# A nanobody against an archaeal STAS domain

The target, a STAS domain-containing protein from Archaea: MEIKTIGDVKVAVIVPRFDSRTAEEVETAFTALIEKGTKRLLCDFSMTKYISSAGLRVLLSTAKKLQKSGGPLVLCSLSPNVREVFEIAGLTPLFTIYDSVGRALKDLEWKDNKTECRAKCIISSW

The starting binder, a nanobody (VHH) of 116 residues: QVQLQESGGGLVQPGGSLRLSCAASGDFSGLIIQGWYRQSPGKQRELVATIPDDDFEFHVYSVKGRFTISRENAKNAWYLQMNSLKPEDTGVYYCHAFNDDLQASWGQGTQVTVSS

Computed backbone of the complex, before any changes:
Amino acid sequence: MEIKTIGDVKVAVIVPRFDSRTAEEVETAFTALIEKGTKRLLCDFSMTKYISSAGLRVLLSTAKKLQKSGGPLVLCSLSPNVREVFEIAGLTPLFTIYDSVGRALKDLEWKDNKTECRAKCIISSW
Amino acid sequence: QVQLQESGGGLVQPGGSLRLSCAASGDFSGLIIQGWYRQSPGKQRELVATIPDDDFEFHVYSVKGRFTISRENAKNAWYLQMNSLKPEDTGVYYCHAFNDDLQASWGQGTQVTVSS
């Protein structure tokens, strides 16, 4: 799985099939990033064609870990099929979701420059 | 197959409280996410709150601070404590569950009416 660093944001390019065969590798990578102090994690789903319950559990576990450190788990480029899974599960509002990696990075850089106001206005019982 | 049964709805005055309960029966071993939705008259069903894990819950902005979702894993049940109820909270409340096969299950709904 490719991981890029742009500023203080880690951009993970999610695998084409995010299922029981790949979920442990992705979770291990995310856990390592968080343990090394990553607070801004962006998951790029542009190559992802399929997600299973195992993939969803990794995203939920990761989001929970990042919530403890004060950082959100951000997603981008969800296909219609993957987006529908999030909607059926009732998970869409738990994540910040962008149409593209470019849009996500722009907002994350902007939020860093204005973090205190946005954090106060957005933060809830995540 | 899982079956969901809501209870605790009713008529209450503005400012009052209700506690909704959802009981799961049947094959509930594969449930991974539990939640509550509501449908106001003439509107689409909307998420109210969800609890994907212990100590990891979400409430929509309109109910945050007033409603609290919780669950009892030992009983395969989850709850919605609704405080400071307002007329706009009136609607049919549905419990919701999502399983390992990416399938949603719904209760039949319980009416909540907030009126003077």

## The site

The site is mostly helical. Target L56, L60, V85, I88, A89, L91, P93 and L94 form a hydrophobic patch, bordered by polar target S53, R57, K64 and Q67. From the binder, CDR3 brings H96, F98, D100 and L102, CDR2 brings T50, P52, D53, F56 and F58, CDR1 adds I33, and the framework adds L47.

Numbering runs sequentially along each chain, without an antibody scheme. Target residues are always marked as such; all others belong to the binder. Every structure and change in binding described here is a computational prediction rather than an experimental observation. Each step is compared with the current lead, the best design up to that point.

## CDR3 and CDR1 at the hydrophobic patch

Step 1 makes L102F, which is predicted to be deleterious. The leucine rests against target S53 and V85, and phenylalanine extends that reach to target I51, S52 and L56. However, F98 loses its own contact with target L56. The rigid ring may crowd its neighbour, so touching more of the target brings no benefit. The starting design remains the lead.

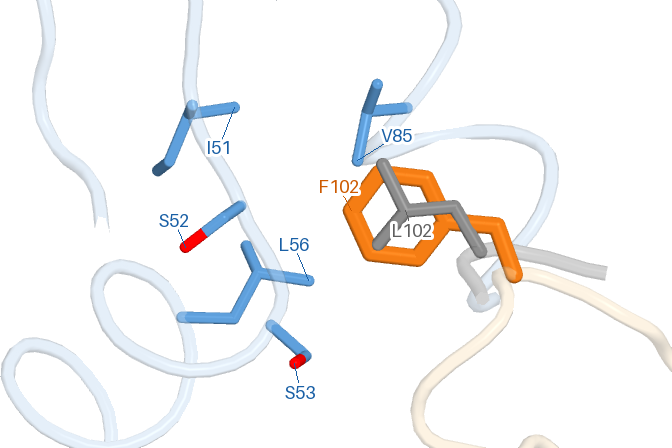
L102F beside target I51, S52, S53, L56 and V85, with the old side chain gray, the new one orange and target residues blue. In every panel, a dashed line is a polar contact in that particular model; the discussion ignores those that don't recur across predictions.

Step 2 makes I33A, and the variant comes out ahead in the prediction. Isoleucine lies against target L60 and L91, whereas alanine only grazes target A89 and L91. Meanwhile I32 and D100 gain packing against target S53. Removing a branched side chain plausibly lets the surrounding loops settle more comfortably. I33A is carried forward.

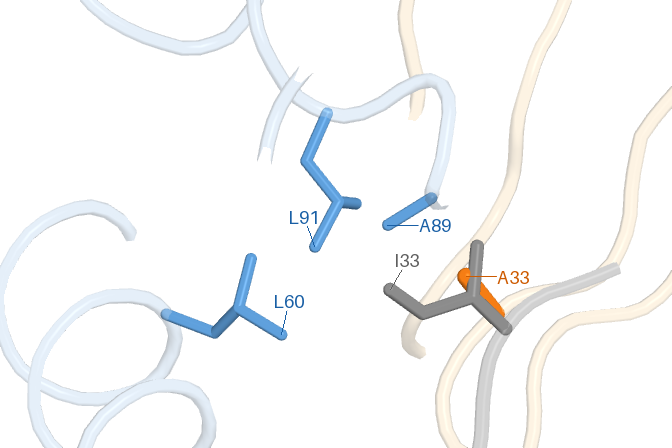
I33A with target L60, A89 and L91.

Step 3 makes F56Q/H96M/F98W, giving what is expected to be a much weaker binder. In the lead, F56 spans target L60, A63, K64, Q67 and L94, H96 hydrogen-bonds to the backbone of target I88, and F98 sits against target L56, I88 and A89. The variant has no reliable modelled pose. Reduced hydrophobic cover, a lost hydrogen bond and an oversized ring could each contribute, and the set is discarded.

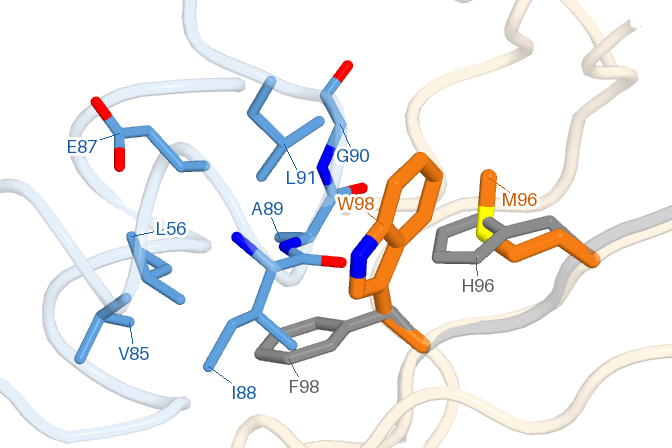
F98W and H96M laid onto the earlier design's pose, near target L56, I88 and A89.

## CDR2 and CDR3 across the helical face

Step 4 makes D55G, a change predicted to be harmful. The aspartate merely brushes target K64 and Q67, and glycine makes no lasting contact. The larger losses lie nearby: T50 and P52 leave target L94, and D53 loses its salt bridge to target K64. Glycine's flexibility may loosen CDR2, suggesting that a residue can matter through loop shape alone. D55 stays.

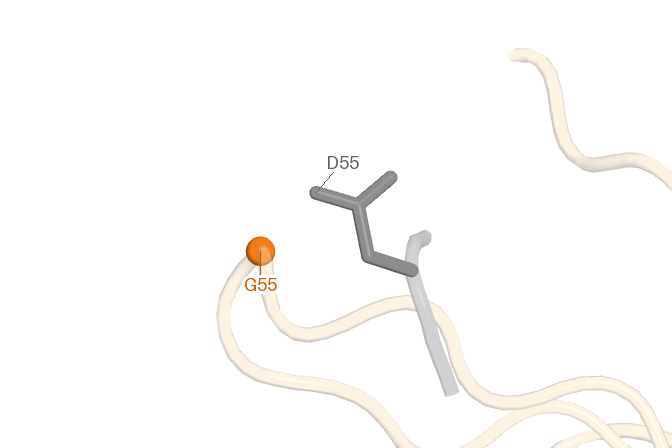
D55G, with the old binder laid onto the new pose and no target residue close enough to draw.

Step 5 makes D55E/F58Y/F98H/D100L and falls far behind in the prediction. The model cannot place this variant with confidence. F58, which covers target P93 and L94, gains a hydroxyl, and F98 becomes a more polar ring facing nonpolar partners. Leucine also cannot reproduce the salt bridge from D100 to target R57. These liabilities cannot be separated, and the lead stands.

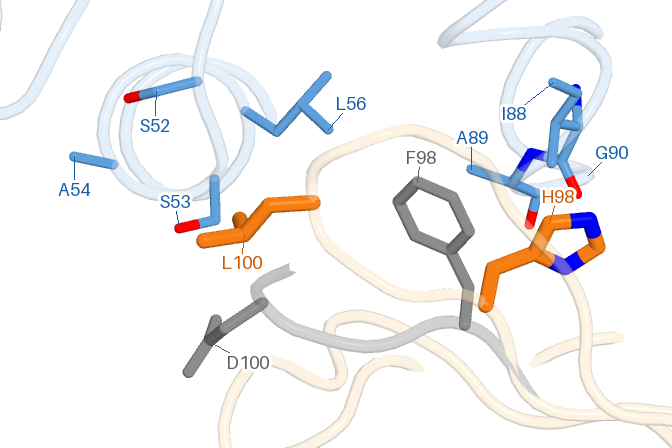
F98H and D100L laid onto the earlier design's pose, near target S53, L56, I88 and A89.

Step 6 makes F58H/F98E/A104I, predicted to be strongly deleterious. Again no dependable pose emerges. Position 58 becomes more polar, and A104, only just in reach of target I88, grows larger. The chief suspect is glutamate at 98, since burying a charge against target L56, I88 and A89 should be costly. None of the three is kept.

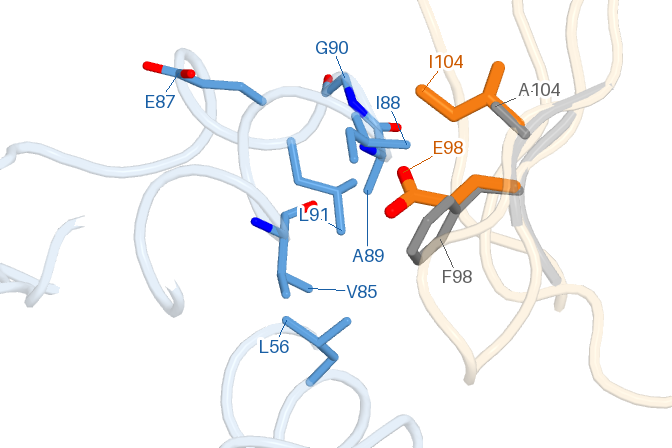
F98E and A104I laid onto the earlier design's pose, near target L56, V85, I88 and A89.

## CDR2 beside target R57, L60 and K64

Step 7 makes D54N/F56L/L102M, and the result is expected to be a stronger binder. D54 has no stable contact, but N54 lies against target L60 and hydrogen-bonds to its backbone, while its own backbone bonds to target K64. An amide can donate a hydrogen bond to a carbonyl, which a carboxylate cannot.

The smaller L56 keeps target A63, K64 and Q67 but releases target L60 and L94, and M102 adds target S52. D53 switches its salt bridge from target K64 to target R57, and T50 leaves target L94. N54 is an attractive explanation, though its effect is not isolated. All three substitutions enter the lead.

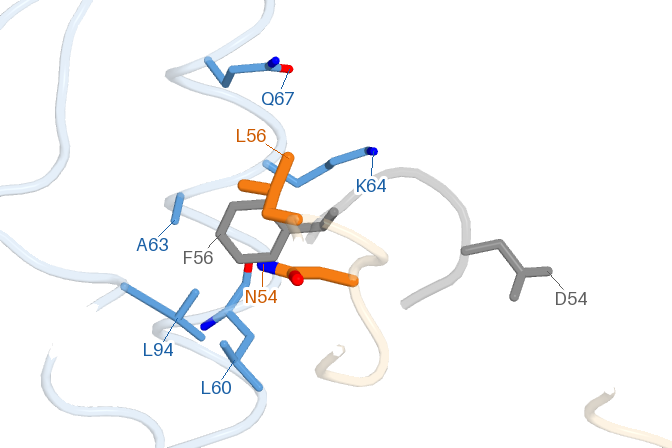
F56L and D54N with target L60, A63, K64, Q67 and L94.

Step 8 makes L31W/D53W/N54W/F98G, which is predicted to be very harmful. No convincing complex is modelled. Tryptophans replace a light touch on target R57 at position 31, the D53 salt bridge and the N54 amide, while glycine removes the ring at 98. Crowding at the rim and a cavity over the hydrophobic patch are both plausible. The lead is unchanged.

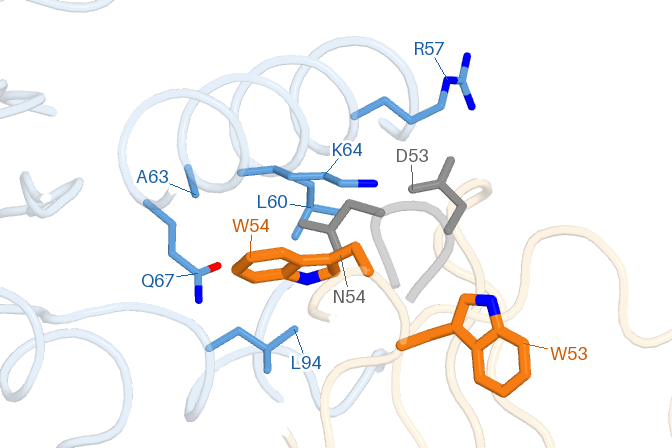
N54W and D53W with target R57, L60, A63, K64, Q67 and L94.

Step 9 makes G30S/P52T/D53S/E57I, a set predicted to be beneficial. T52 keeps proline's contact with target L60 but not with target L94, and S53 meets target R57 with a hydrogen bond in place of a salt bridge. Positions 30 and 57 remain marginal, near target R57 and L94 respectively.

The gains appear elsewhere: the L31 backbone bonds to target R57, L47 reaches target G90, and L56 packs against target L60. Shedding a proline and two negative charges may let CDR2 seat better, although no single substitution can be credited. This variant becomes the current lead.

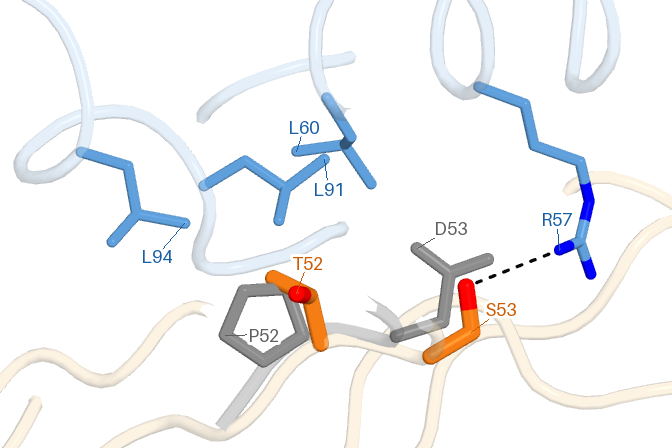
P52T and D53S with target R57, L60, L91 and L94.

## The surface around target L60, P93 and L94

Step 10 makes T52Y/D55Y/D100L/M102I and comes out far behind in the prediction. Tyrosine at 52 keeps target L60, adds target G90, L91 and L94, and bonds to the backbone of target G90. Y55 stays peripheral. L100 retains its backbone bond to target S53 but cannot pair with target R57, and I102 gives up target S52 and L56.

L31 and S53 also lose their bonds to target R57, and binder L56 leaves target L60. The large ring may gain its contacts by displacing its neighbours, leaving the arginine without partners. The set is rejected.

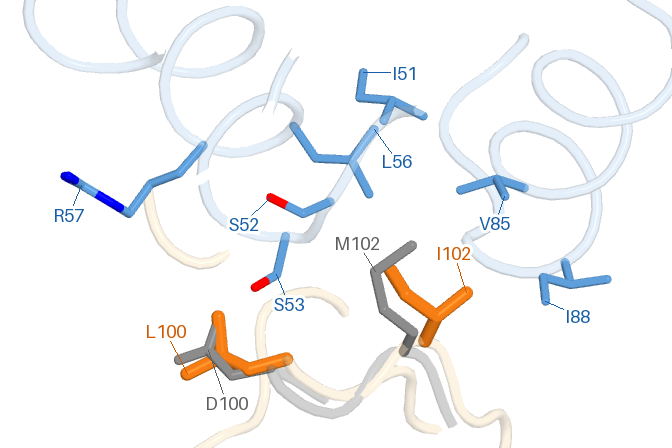
M102I and D100L with target I51, S52, S53, L56, R57, V85 and I88.

Step 11 makes T52I/F58I/F98M/D100R, and a far weaker binder is expected. Its pose is too uncertain to read. Position 52 loses its hydroxyl beside target L60, aliphatic chains replace the flat rings at 58 and 98, and R100 would put a positive charge near target R57. Repulsion and poorer packing are reasonable suspects, and the lead holds.

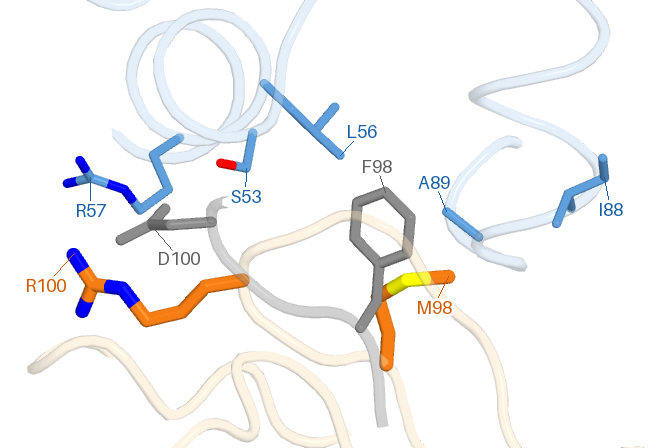
F98M and D100R with target S53, L56, R57, I88 and A89.

Step 12 makes F58H, which is predicted to be neutral. Histidine covers target P93 and L94 as phenylalanine does, although L47 slips away from target G90. A flat ring seems sufficient here, even a polar one. This also shifts suspicion in step 6 toward F98E and A104I, though that step used an earlier lead. F58 is retained.

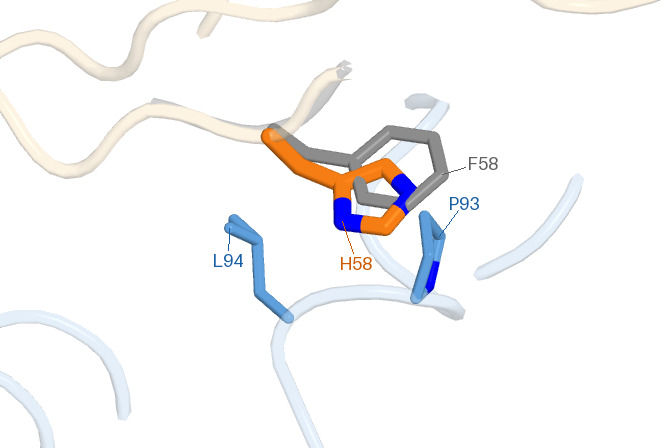
F58H with target P93 and L94.

Step 13 makes D55E/L56Y/F98N, predicted to be severely deleterious. The model finds no trustworthy arrangement. Position 55 lengthens near target K64, and a larger ring replaces binder L56, which in the lead touches target L60, K64 and L94. Asparagine at 98 offers a small polar group to a nonpolar surface, a likely but unproven cause. Nothing is carried forward.

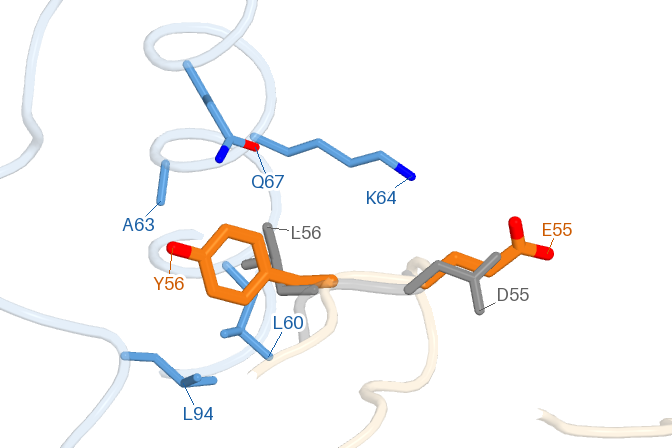
L56Y and D55E with target L60, A63, K64, Q67 and L94.

## The polar rim and its flanking loops

Step 14 makes S30Q/L31Y/D100T, a combination predicted to be harmless. Q30 and Y31 have no persistent contact, and T100 keeps only the backbone bond to target S53. The links from L31, S53 and D100 to target R57 all disappear, while I32 now leans on that arginine. Binder L56 leaves target L94, and F98 leaves target L56.

The contacts do not explain why so much loss is tolerated. They do suggest that bonds to target R57 are dispensable, so their loss alone is unlikely to account for step 10. The lead stays.

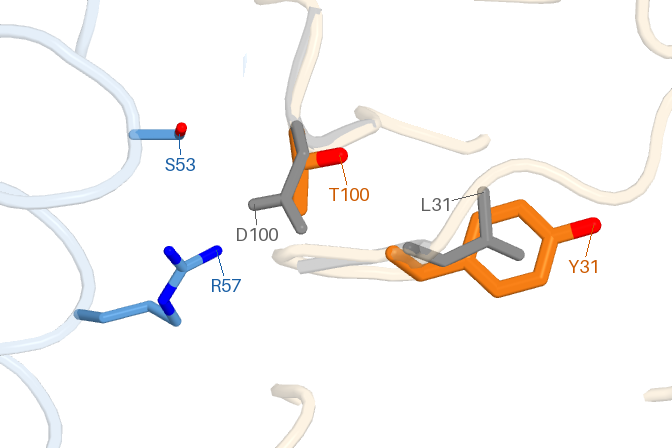
D100T and L31Y with target S53 and R57.

Step 15 makes L31I and comes out about level in the prediction. The backbone hydrogen bond to target R57 fades to a glancing contact, with no other change. This solvent-facing kind of bond often contributes little because water competes for it, which may apply here. L31 is kept.

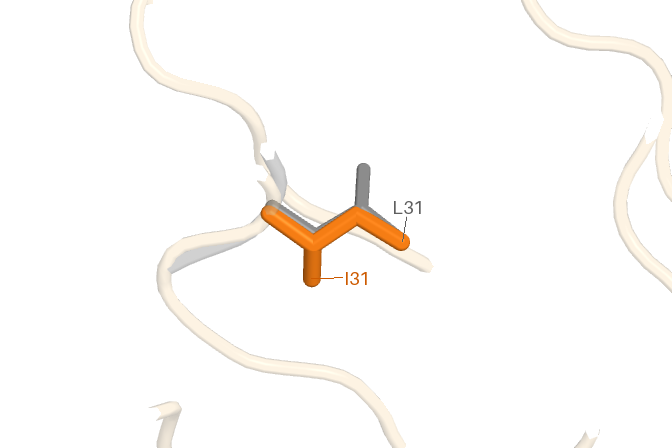
L31I, with no target residue close enough to draw.

Step 16 makes M102L, predicted to be neutral. Methionine touches target S52, S53, L56 and V85. Leucine keeps just the serines, while D100 gains a further hydrogen bond to target S53. Either side chain appears adequate, which suggests that the gain in step 7 owes more to its CDR2 substitutions. M102 remains.

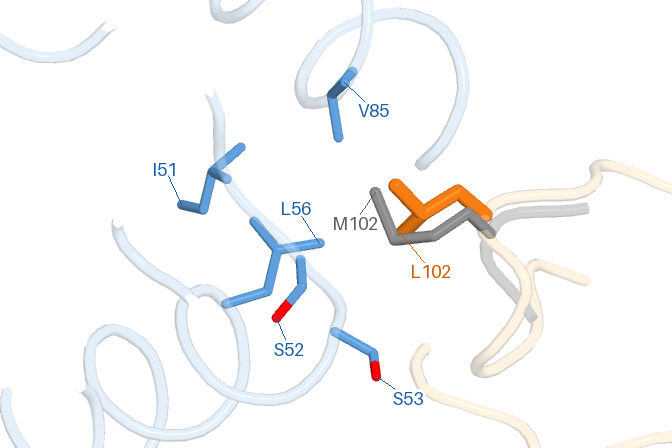
M102L with target I51, S52, S53, L56 and V85.

Step 17 makes I32G/D55L/L56K/I57V, and the variant is expected to bind far more weakly. It cannot be positioned reliably. Glycine removes the side chain that rests on target S53, and lysine at 56 would bring a charge against target L60 and L94, close to the like-charged target K64. Positions 55 and 57 have little direct contact but could affect loop shape. The lead is unchanged.

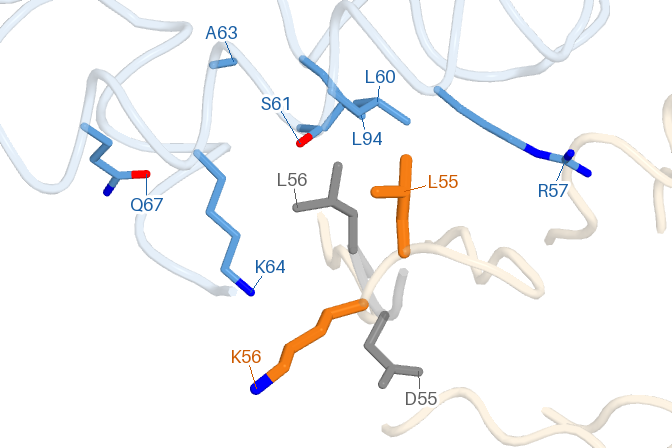
L56K and D55L with target R57, L60, S61, A63, K64, Q67 and L94.

## The assembled interface

The best design overall is the lead from step 9, carrying G30S/I33A/P52T/D53S/D54N/F56L/E57I/L102M. It is predicted to bind far better than the starting nanobody, and its interface is modelled with confidence.

Its sequence: QVQLQESGGGLVQPGGSLRLSCAASGDFSSLIAQGWYRQSPGKQRELVATITSNDLIFHVYSVKGRFTISRENAKNAWYLQMNSLKPEDTGVYYCHAFNDDMQASWGQGTQVTVSS

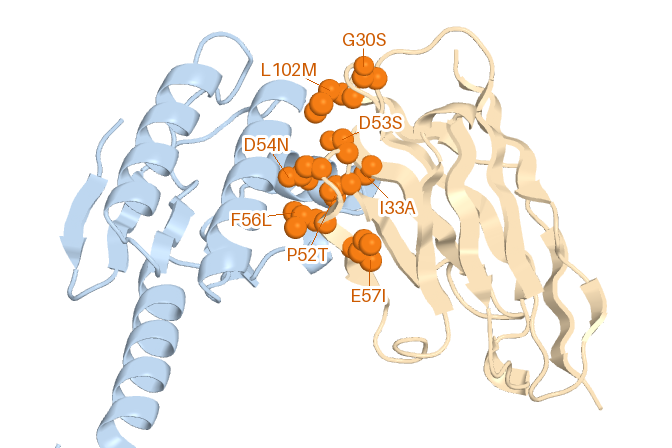
The whole final complex, with the target pale blue, the binder pale orange and side chains that differ from the start as orange spheres.

## What the target wants from a binder

The predictions favor well-fitted cover of the hydrophobic patch. In CDR3, that means F98 against target L56, I88 and A89, with H96 bonding to the backbone of target I88. Every variant that replaces F98 loses a reliable pose, although each carries other substitutions too. Position 102 suits leucine or methionine, and position 58 accepts phenylalanine or histidine over target P93 and L94, with L47 and T50 packing alongside.

Around target L60, the predictions favor modest side chains: alanine at 33 and, as parts of combined changes, threonine at 52, serine at 53, an amide at 54 that can bond to the target backbone, and leucine at 56. The rim is more forgiving. D100 holds target S53 through its backbone, while its salt bridge and the other bonds to target R57 appear optional.

The predictions disfavor phenylalanine at 102 and glycine at 55. Less certainly, they argue against bulky rings at 52 to 54 and positive charges at 56 or 100, near target K64 and R57. On this surface, extra contacts are not expected to help when they cost neighbouring residues their fit.